Scientist: Which surface of the target does this nanobody cover? The target is a DUF4304 domain-containing protein from Actinomycetes: MVKTILVEALNEVFKPLGFRKKSTNWYRVSGDLYCVVSVQDSSWDESCYVNIGFAPAAKVKASWLPESKCLVRFRADTITSISREGLDLLSGEVAEAGGEGGLRVALVEKVASPVARAVNSIDNIQGLTSLLRTSISDQVFIHREIRDELLAEG

The starting nanobody, numbered sequentially, is: EVQLVESGGGLVQPGGSLRLSCAASGFSISNLPVGWFRQAPGQEREFVALISRTGSKTDYSDSAKGRFTISRDNAKNTVYLQMNSLKPEDTGVYFCAAENPFIRSTDREEVAYWGQGTQVTVSS

This is the structural model for those sequences.
């Protein structure tokens, strides 16, 4: 079951970076920006997605905000640092060299670490806004509340 | 812009073959499961075939099993439906769809990016 091992790999990488964990979610405030990384099961096959949500920290009134309620939402695979090999690991169909331990190491290296690097590179609202003004915005959910403000300033 | 574009439809005699293509632009379908659906006149859209993210697992409707083959070429960002032994009952508009993980619903139609469709007509 790839989800269980993926959760372990994400926890190994994100916990030392100051993320708190809620179920299969890791969240943190960095500067003025709230970030959450989540694992989502596909409803079409047995694979998993790694999802990333952002919101202005000021808009997070509870201790955390689920990815599905964030104002900007990415699939991790829109971040080009994850290799094809990393994305294939999320299918749950890759044979594990070294068993579950080998799969965990591969998921740390090829999935969790690249996601962490991408999240760390987006550490304030201005950085997020700059990214959204590129062609990546076609693959990103941007809540209507902020869509006109973000895209109009471009 | 995120788009799925189907092609390869047309008019064919019973027993004939067609190969449908579904090409994505503005996003990669290589990271998503993809399906084919069809809609005959006066009927609801129905499931035809599904292929997993890696292509190693496939699923087919009862009417498609043994006659249709779904495949993918992730390097070309394209999914195919090879349709053999076509019957008049296969006539309809064929739609490609890919899962949209931003939508949290159990209704497969609501959780998908959809193409515009391509017409397949099997003349009697």
């Amino acid at each position: 079951m790839v989800k269980t091992i993926l959760v372990e790999a994400l926890n190994e990488v994100f916990k030392p970076l100051g993320f708190r964990k809620k179920s299969t979610n890791w969240y943190r405030v960095s500067g003025d920006l709230y970030c959450v990384v989540s694992v989502q099961d596909s409803s079409w096959d047995e694979s998993c997605y790694v999802n990333i949500g952002f919101a202005p920290a000021a808009k997070v009134k509870a201790s955390w905000l689920p990815e599905s309620k964030c104002l900007v939402r990415f699939r991790a695979d829109t971040i080009t640092s994850i290799s094809r090999e990393g994305l294939d690991l999320l299918s749950g169909e890759v044979a594990e060299a070294g068993g579950e331990g080998g799969l965990r190491v591969a998921l740390v290296e090829k999935v969790a670490s690249p996601v962490a690097r991408a999240v760390n590179s987006i550490d304030n609202i201005q950085g997020l806004t700059s990214l959204l003004r590129t062609s990546i915005s076609d693959q990103v959910f941007i809540h209507r509340e902020i869509r006109d403000e973000l895209l109009a300033e471009g | 812009e995120v788009q799925l574009v189907e092609s390869g439809g047309g008019l064919v005699q019973p027993g004939g073959s067609l190969r449908l293509s579904c090409a994505a632009s503005g996003f990669s379908i290589s990271n998503l499961p993809v399906g084919w659906f069809r809609q005959a006149p006066g009927q609801e859209r129905e499931f035809v075939a599904l292929i997993s993210r890696t292509g190693s697992k496939t699923d087919y409707s009862d009417s498609a099993k043994g006659r249709f083959t779904i495949s993918r070429d992730n390097a070309k960002n394209t999914v195919y439906l090879q349709m053999n032994s076509l019957k008049p009952e296969d006539t309809g508009v064929y739609f490609c769809a890919a899962e949209n993980p931003f939508i949290r619903s159990t209704d497969r139609e609501e959780v998908a990016y959809w193409g515009q469709g391509t017409q397949v007509t099997v003349s009697s």

Colleague: It covers the target loop carrying W44 and D45, strands bearing Y49, R73 and R75, and a helical stretch leading toward E93. Every structure and binding outcome here is a computed prediction, not a measurement.

Scientist: What do R53→A in CDR2 and F102→Y in CDR3 do?

Colleague: Predicted affinity is far lower. Arginine hydrogen-bonds to target D45, C48 and L87, whereas alanine only grazes D45 and S47. Tyrosine keeps the backbone bond to target R73, so losing arginine seems the likelier cause.

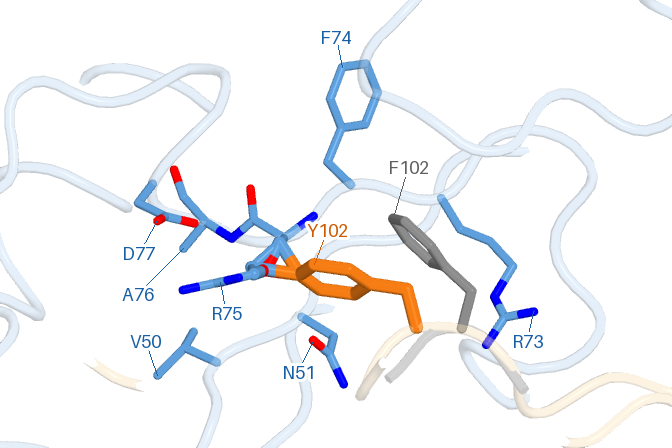
F102→Y near target R73, F74 and R75, with the old side chain gray, the new one orange and target residues blue. Only one of the repeated predictions is pictured each time, with dashes for its possible hydrogen bonds; only those that persist from model to model count as bonds in the text.

Scientist: And K57→N in CDR2 with E99→T in CDR3?

Colleague: The calculation strongly disfavors them. K57 rests against target E93, while E99 hydrogen-bonds to target S42, S43 and Y49. Threonine may be too short for that network, but the variant has no reliable modeled placement.

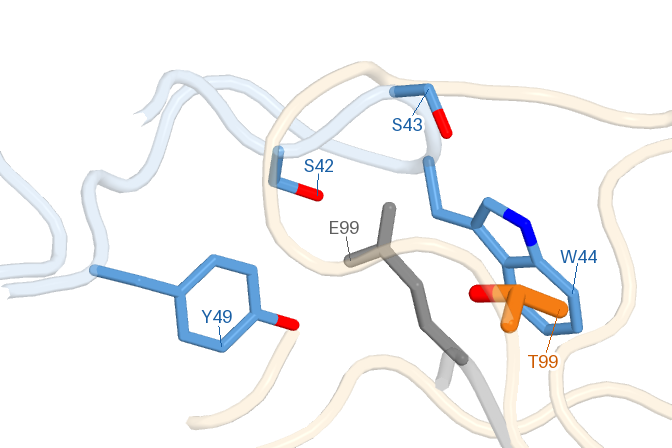
E99→T overlaid on the earlier pose, beside target S42, S43, W44 and Y49.

Scientist: What about S56→Y in CDR2 with F102→Y?

Colleague: Predicted affinity is about unchanged, so the starting design remains the parent sequence. Y56 trades a hydrogen bond to target E93 for packing. Y102 retains the ring's contacts and adds bonds to the target backbone at R75 and Q139. That tolerance further implicates R53→A in the earlier loss.

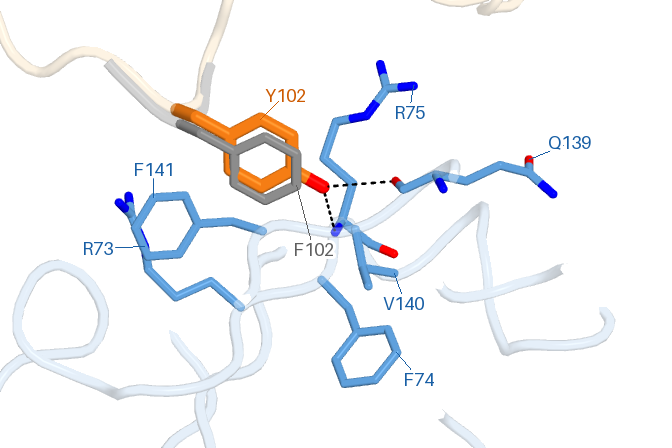
F102→Y among target R73, F74, R75, Q139 and F141.

Scientist: How does P33→V in CDR1 fare?

Colleague: The calculation is indifferent. Like proline, valine sits against target W44 and D45. Its backbone gains a hydrogen bond to target Y49, but bonds to R84 and E93 disappear elsewhere, perhaps offsetting it.

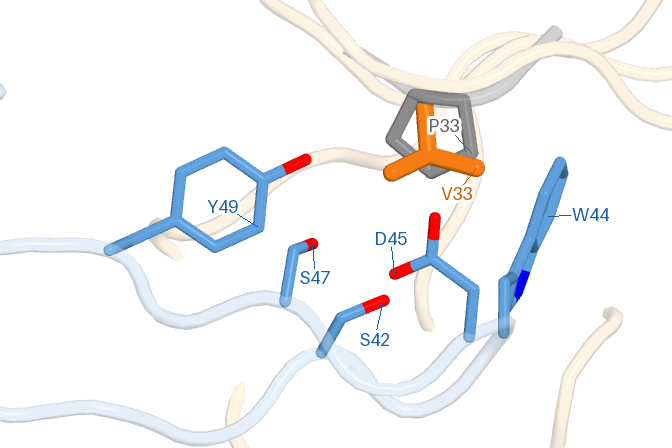
P33→V beside target W44, D45 and Y49.

Scientist: And L50→M in CDR2?

Colleague: Predicted affinity holds level. Both hydrophobic side chains lie against target W44, which apparently accepts either.

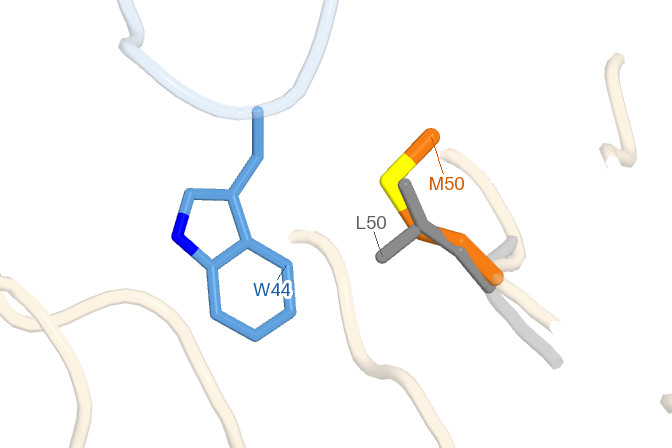
L50→M beside target W44.

Scientist: What about V34→M in CDR1 with R104→Y in CDR3?

Colleague: Predicted affinity is higher, and this becomes the parent sequence. R104 forms a salt bridge with target E67 but sits near the positive R73. Tyrosine keeps the packing against target Q40 and S68 and hydrogen-bonds to N51 and E67, plausibly relieving repulsion. Residue 34 only brushes target W44 either way, though its contribution isn't isolated.

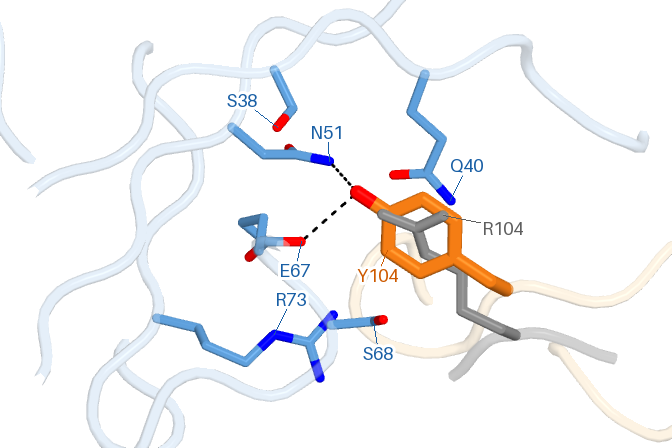
R104→Y among target Q40, N51, E67, S68 and R73.

Scientist: And S28→T in CDR1?

Colleague: The calculation has no real preference. Neither residue makes lasting contact with the target.

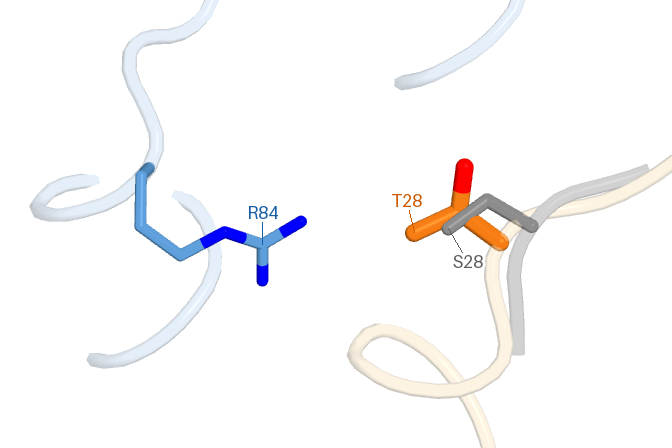
S28→T with target R84.

Scientist: What happens with R53→W and Y104→R?

Colleague: Predicted affinity is much lower. Tryptophan spreads across target Y49, L87 and L90 but loses the hydrogen bonds to D45 and C48. R104 again puts positive charge near target R73. Both mutations may contribute.

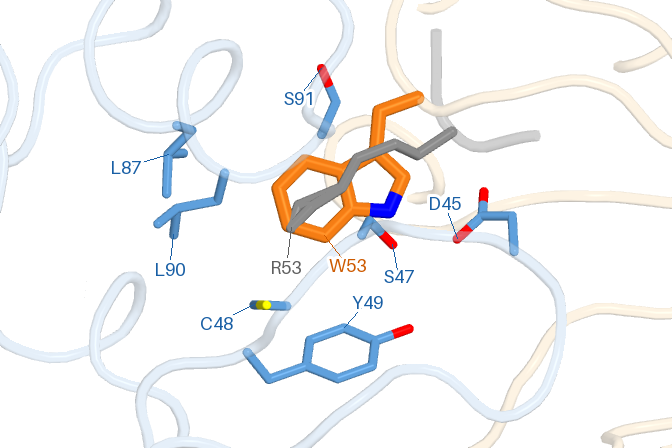
R53→W among target D45, C48, Y49, L87 and L90.

Scientist: And L32→W in CDR1 with S105→T in CDR3?

Colleague: This variant is heavily disfavored by the calculation. In the parent sequence, L32 leans on target Y49 and the S105 backbone bonds to target S43. Tryptophan might crowd the interface, but no dependable structure emerges to show it.

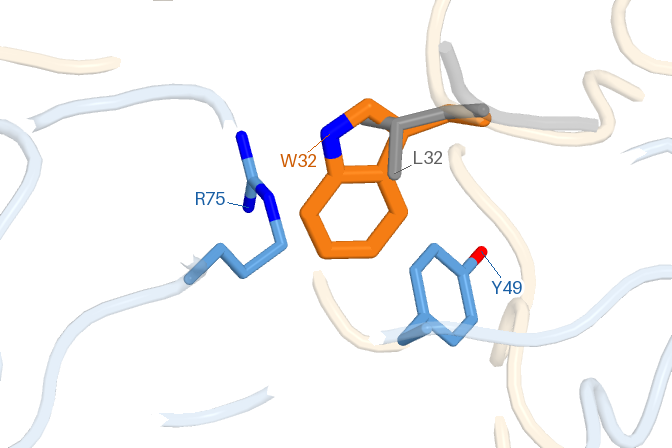
L32→W overlaid on the earlier pose, beside target Y49 and R75.

Scientist: How about P33→A with Y104→F?

Colleague: Predicted affinity is sharply lower. Alanine keeps contact with target W44 but loses D45. Phenylalanine lacks tyrosine's hydroxyl, and both the bonds to target N51 and E67 and the steady packing vanish. The hydroxyl may anchor the ring, though alanine could share the blame.

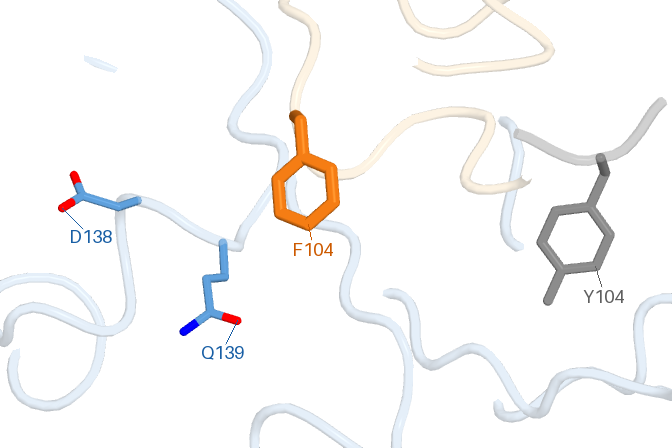
Y104→F, with the old binder overlaid on the new pose, near target D138 and Q139.

Scientist: And S30→R with L32→W, both in CDR1?

Colleague: The calculation strongly disfavors the pair. Beforehand, S30 skims target R84 and L32 contacts target Y49; afterward, the binder cannot be placed confidently. Both variants containing W32 behave this way, suggesting excess bulk, although R30 might also repel target R84.

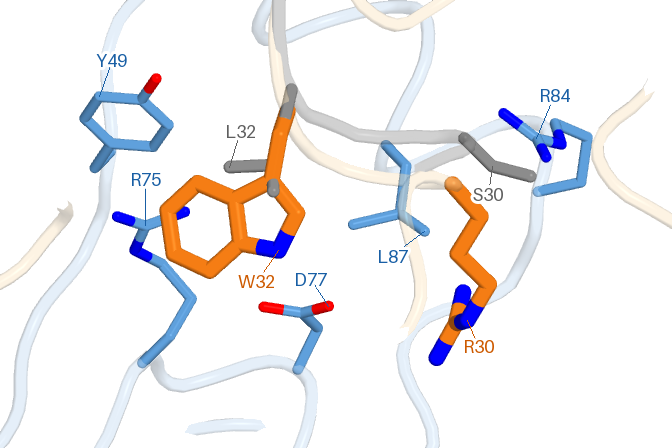
S30→R and L32→W near target Y49, R75, D77 and R84.

Scientist: What does V111→S in CDR3 do?

Colleague: It is favored by the calculation and joins the parent sequence. Serine gives up most of valine's contact with target W44. Meanwhile, binder E99 gains a hydrogen bond to target S43 and binder T106 settles against it, while other bonds to that loop disappear. The loops may fit together better, but the contacts don't clearly explain the gain.

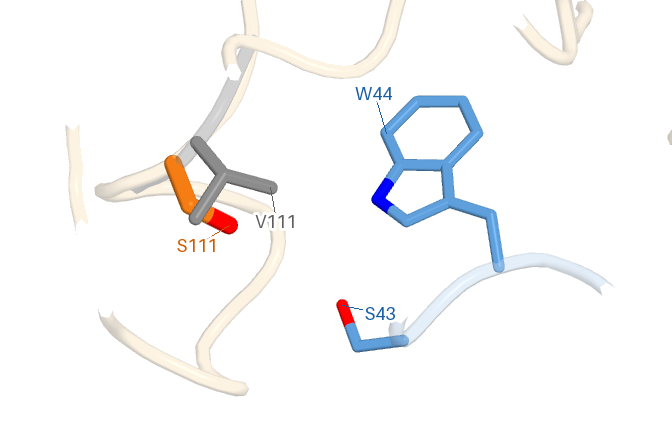
V111→S beside target S43 and W44.

Scientist: And Y104→M with T106→H in CDR3?

Colleague: Predicted affinity is lower. Methionine loses tyrosine's bonds to target N51 and E67 and scarcely reaches Q40 and S68. Histidine loosens threonine's contact with target S43. Either loss could matter.

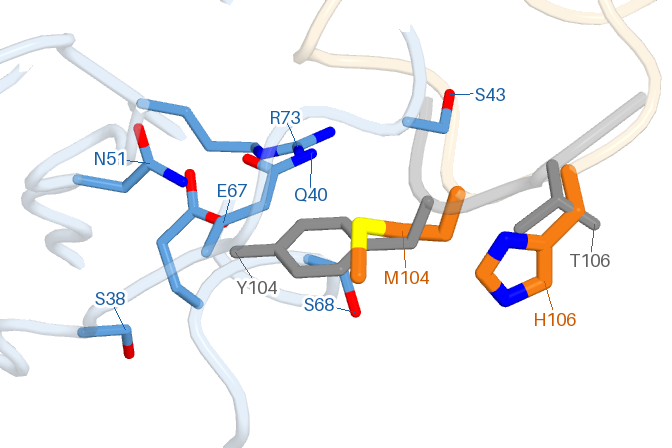
Y104→M and T106→H near target Q40, S43, N51, E67 and S68.

Scientist: What about R108→V in CDR3?

Colleague: The calculation disfavors it. Arginine lies against target W44, which valine hardly reaches, and binder T106 loses its packing with target S43. A long, positive side chain probably suits the aromatic ring better.

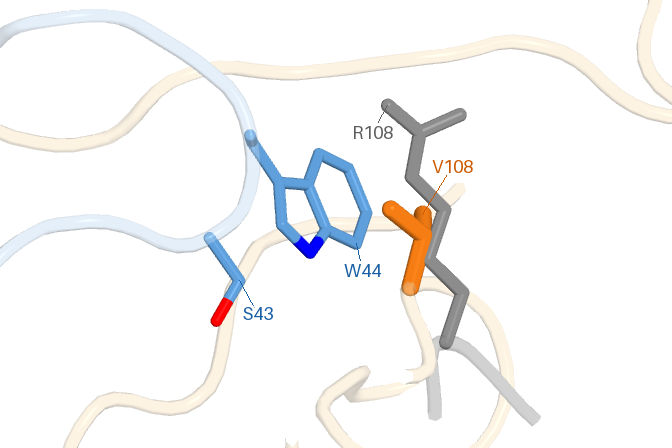
R108→V beside target S43 and W44.

Scientist: And S30→W with R53→H?

Colleague: Together they lower predicted affinity. W30 replaces a hydrogen bond to target R84 with packing. Histidine retains target D45 and S91 and avoids arginine's like-charge approach to R84, but loses the bond to L87's backbone. Shorter reach may be part of the cost.

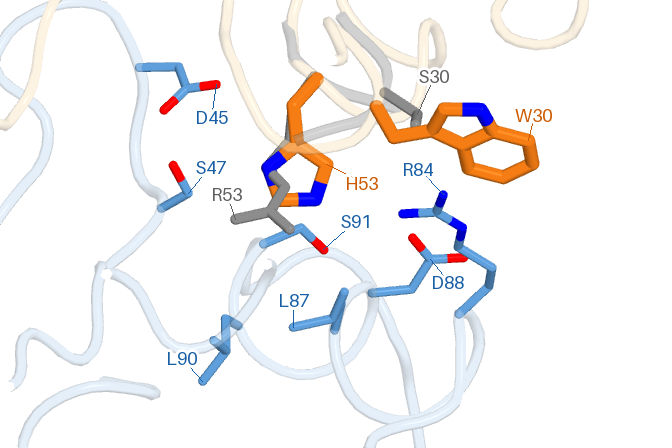
R53→H and S30→W among target D45, R84, L87 and S91.

Scientist: How about L32→N with T54→L in CDR2?

Colleague: Predicted affinity is higher, and both enter the parent sequence. Asparagine largely withdraws from target Y49. Where T54 contacts target E93, L54 also covers D88 and S91, and the backbones of binder residues 53 to 55 bond to E93. That closer fit plausibly drives the gain, though neither mutation appears alone.

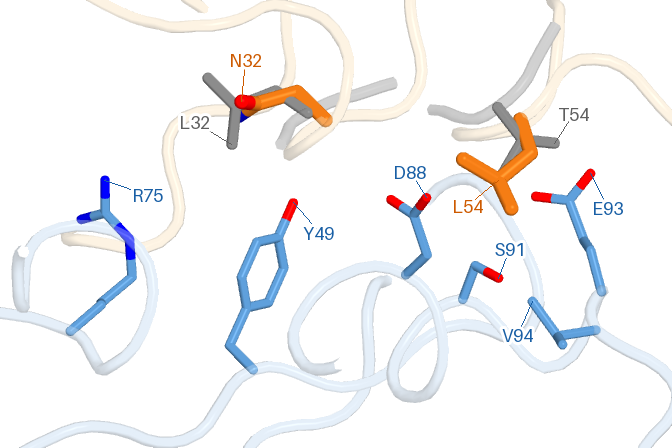
T54→L and L32→N near target Y49, D88, S91 and E93.

Scientist: And S52→N in CDR2 with R108→E?

Colleague: The pair is disfavored by the calculation. Asparagine stays against target D45 but loses serine's bond to E93, and glutamate abandons target W44. Binder K57 also loses its salt bridge to target E46, so the cost may be shared.

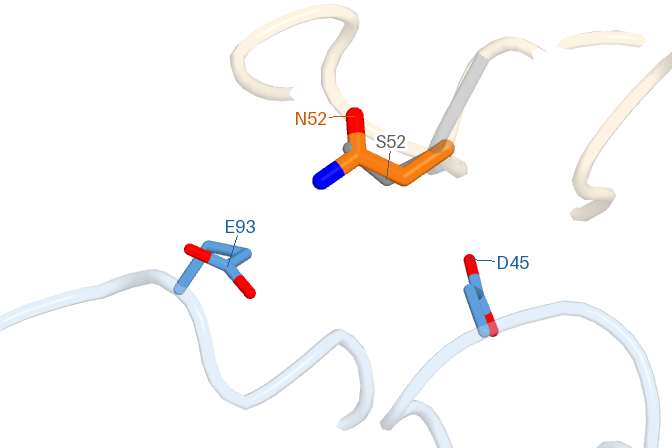
S52→N beside target D45 and E93.

Scientist: Which design comes out best overall?

Colleague: The one carrying L32→N, V34→M, T54→L, R104→Y and V111→S. It has a confidently modeled interface and far higher predicted affinity than the start: EVQLVESGGGLVQPGGSLRLSCAASGFSISNNPMGWFRQAPGQEREFVALISRLGSKTDYSDSAKGRFTISRDNAKNTVYLQMNSLKPEDTGVYFCAAENPFIYSTDREESAYWGQGTQVTVSS

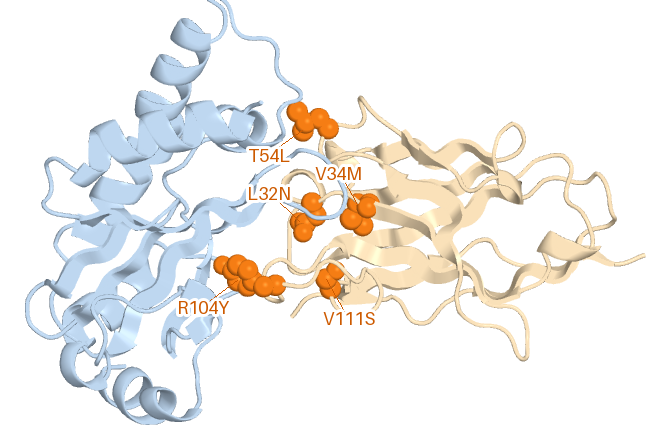
The final complex, with the target pale blue, the binder pale orange and the changed side chains as orange spheres.

Scientist: So what does this target want from a binder?

Colleague: The predictions favor surrounding target W44 with binder P33, a hydrophobic residue at 50 and the long R108, with serine preferred over valine at 111. In CDR3, they favor E99 for its hydrogen-bond network, an aromatic ring at 102, and the neutral, hydroxyl-bearing Y104. In CDR2, they favor the far-reaching R53, L54 for packing, and serines and backbone groups bonding to target E93.

They argue against shortening R108 and, less certainly because those mutations come in pairs, against tryptophan at binder position 32, replacing R53 or E99, or losing the hydroxyl at 104.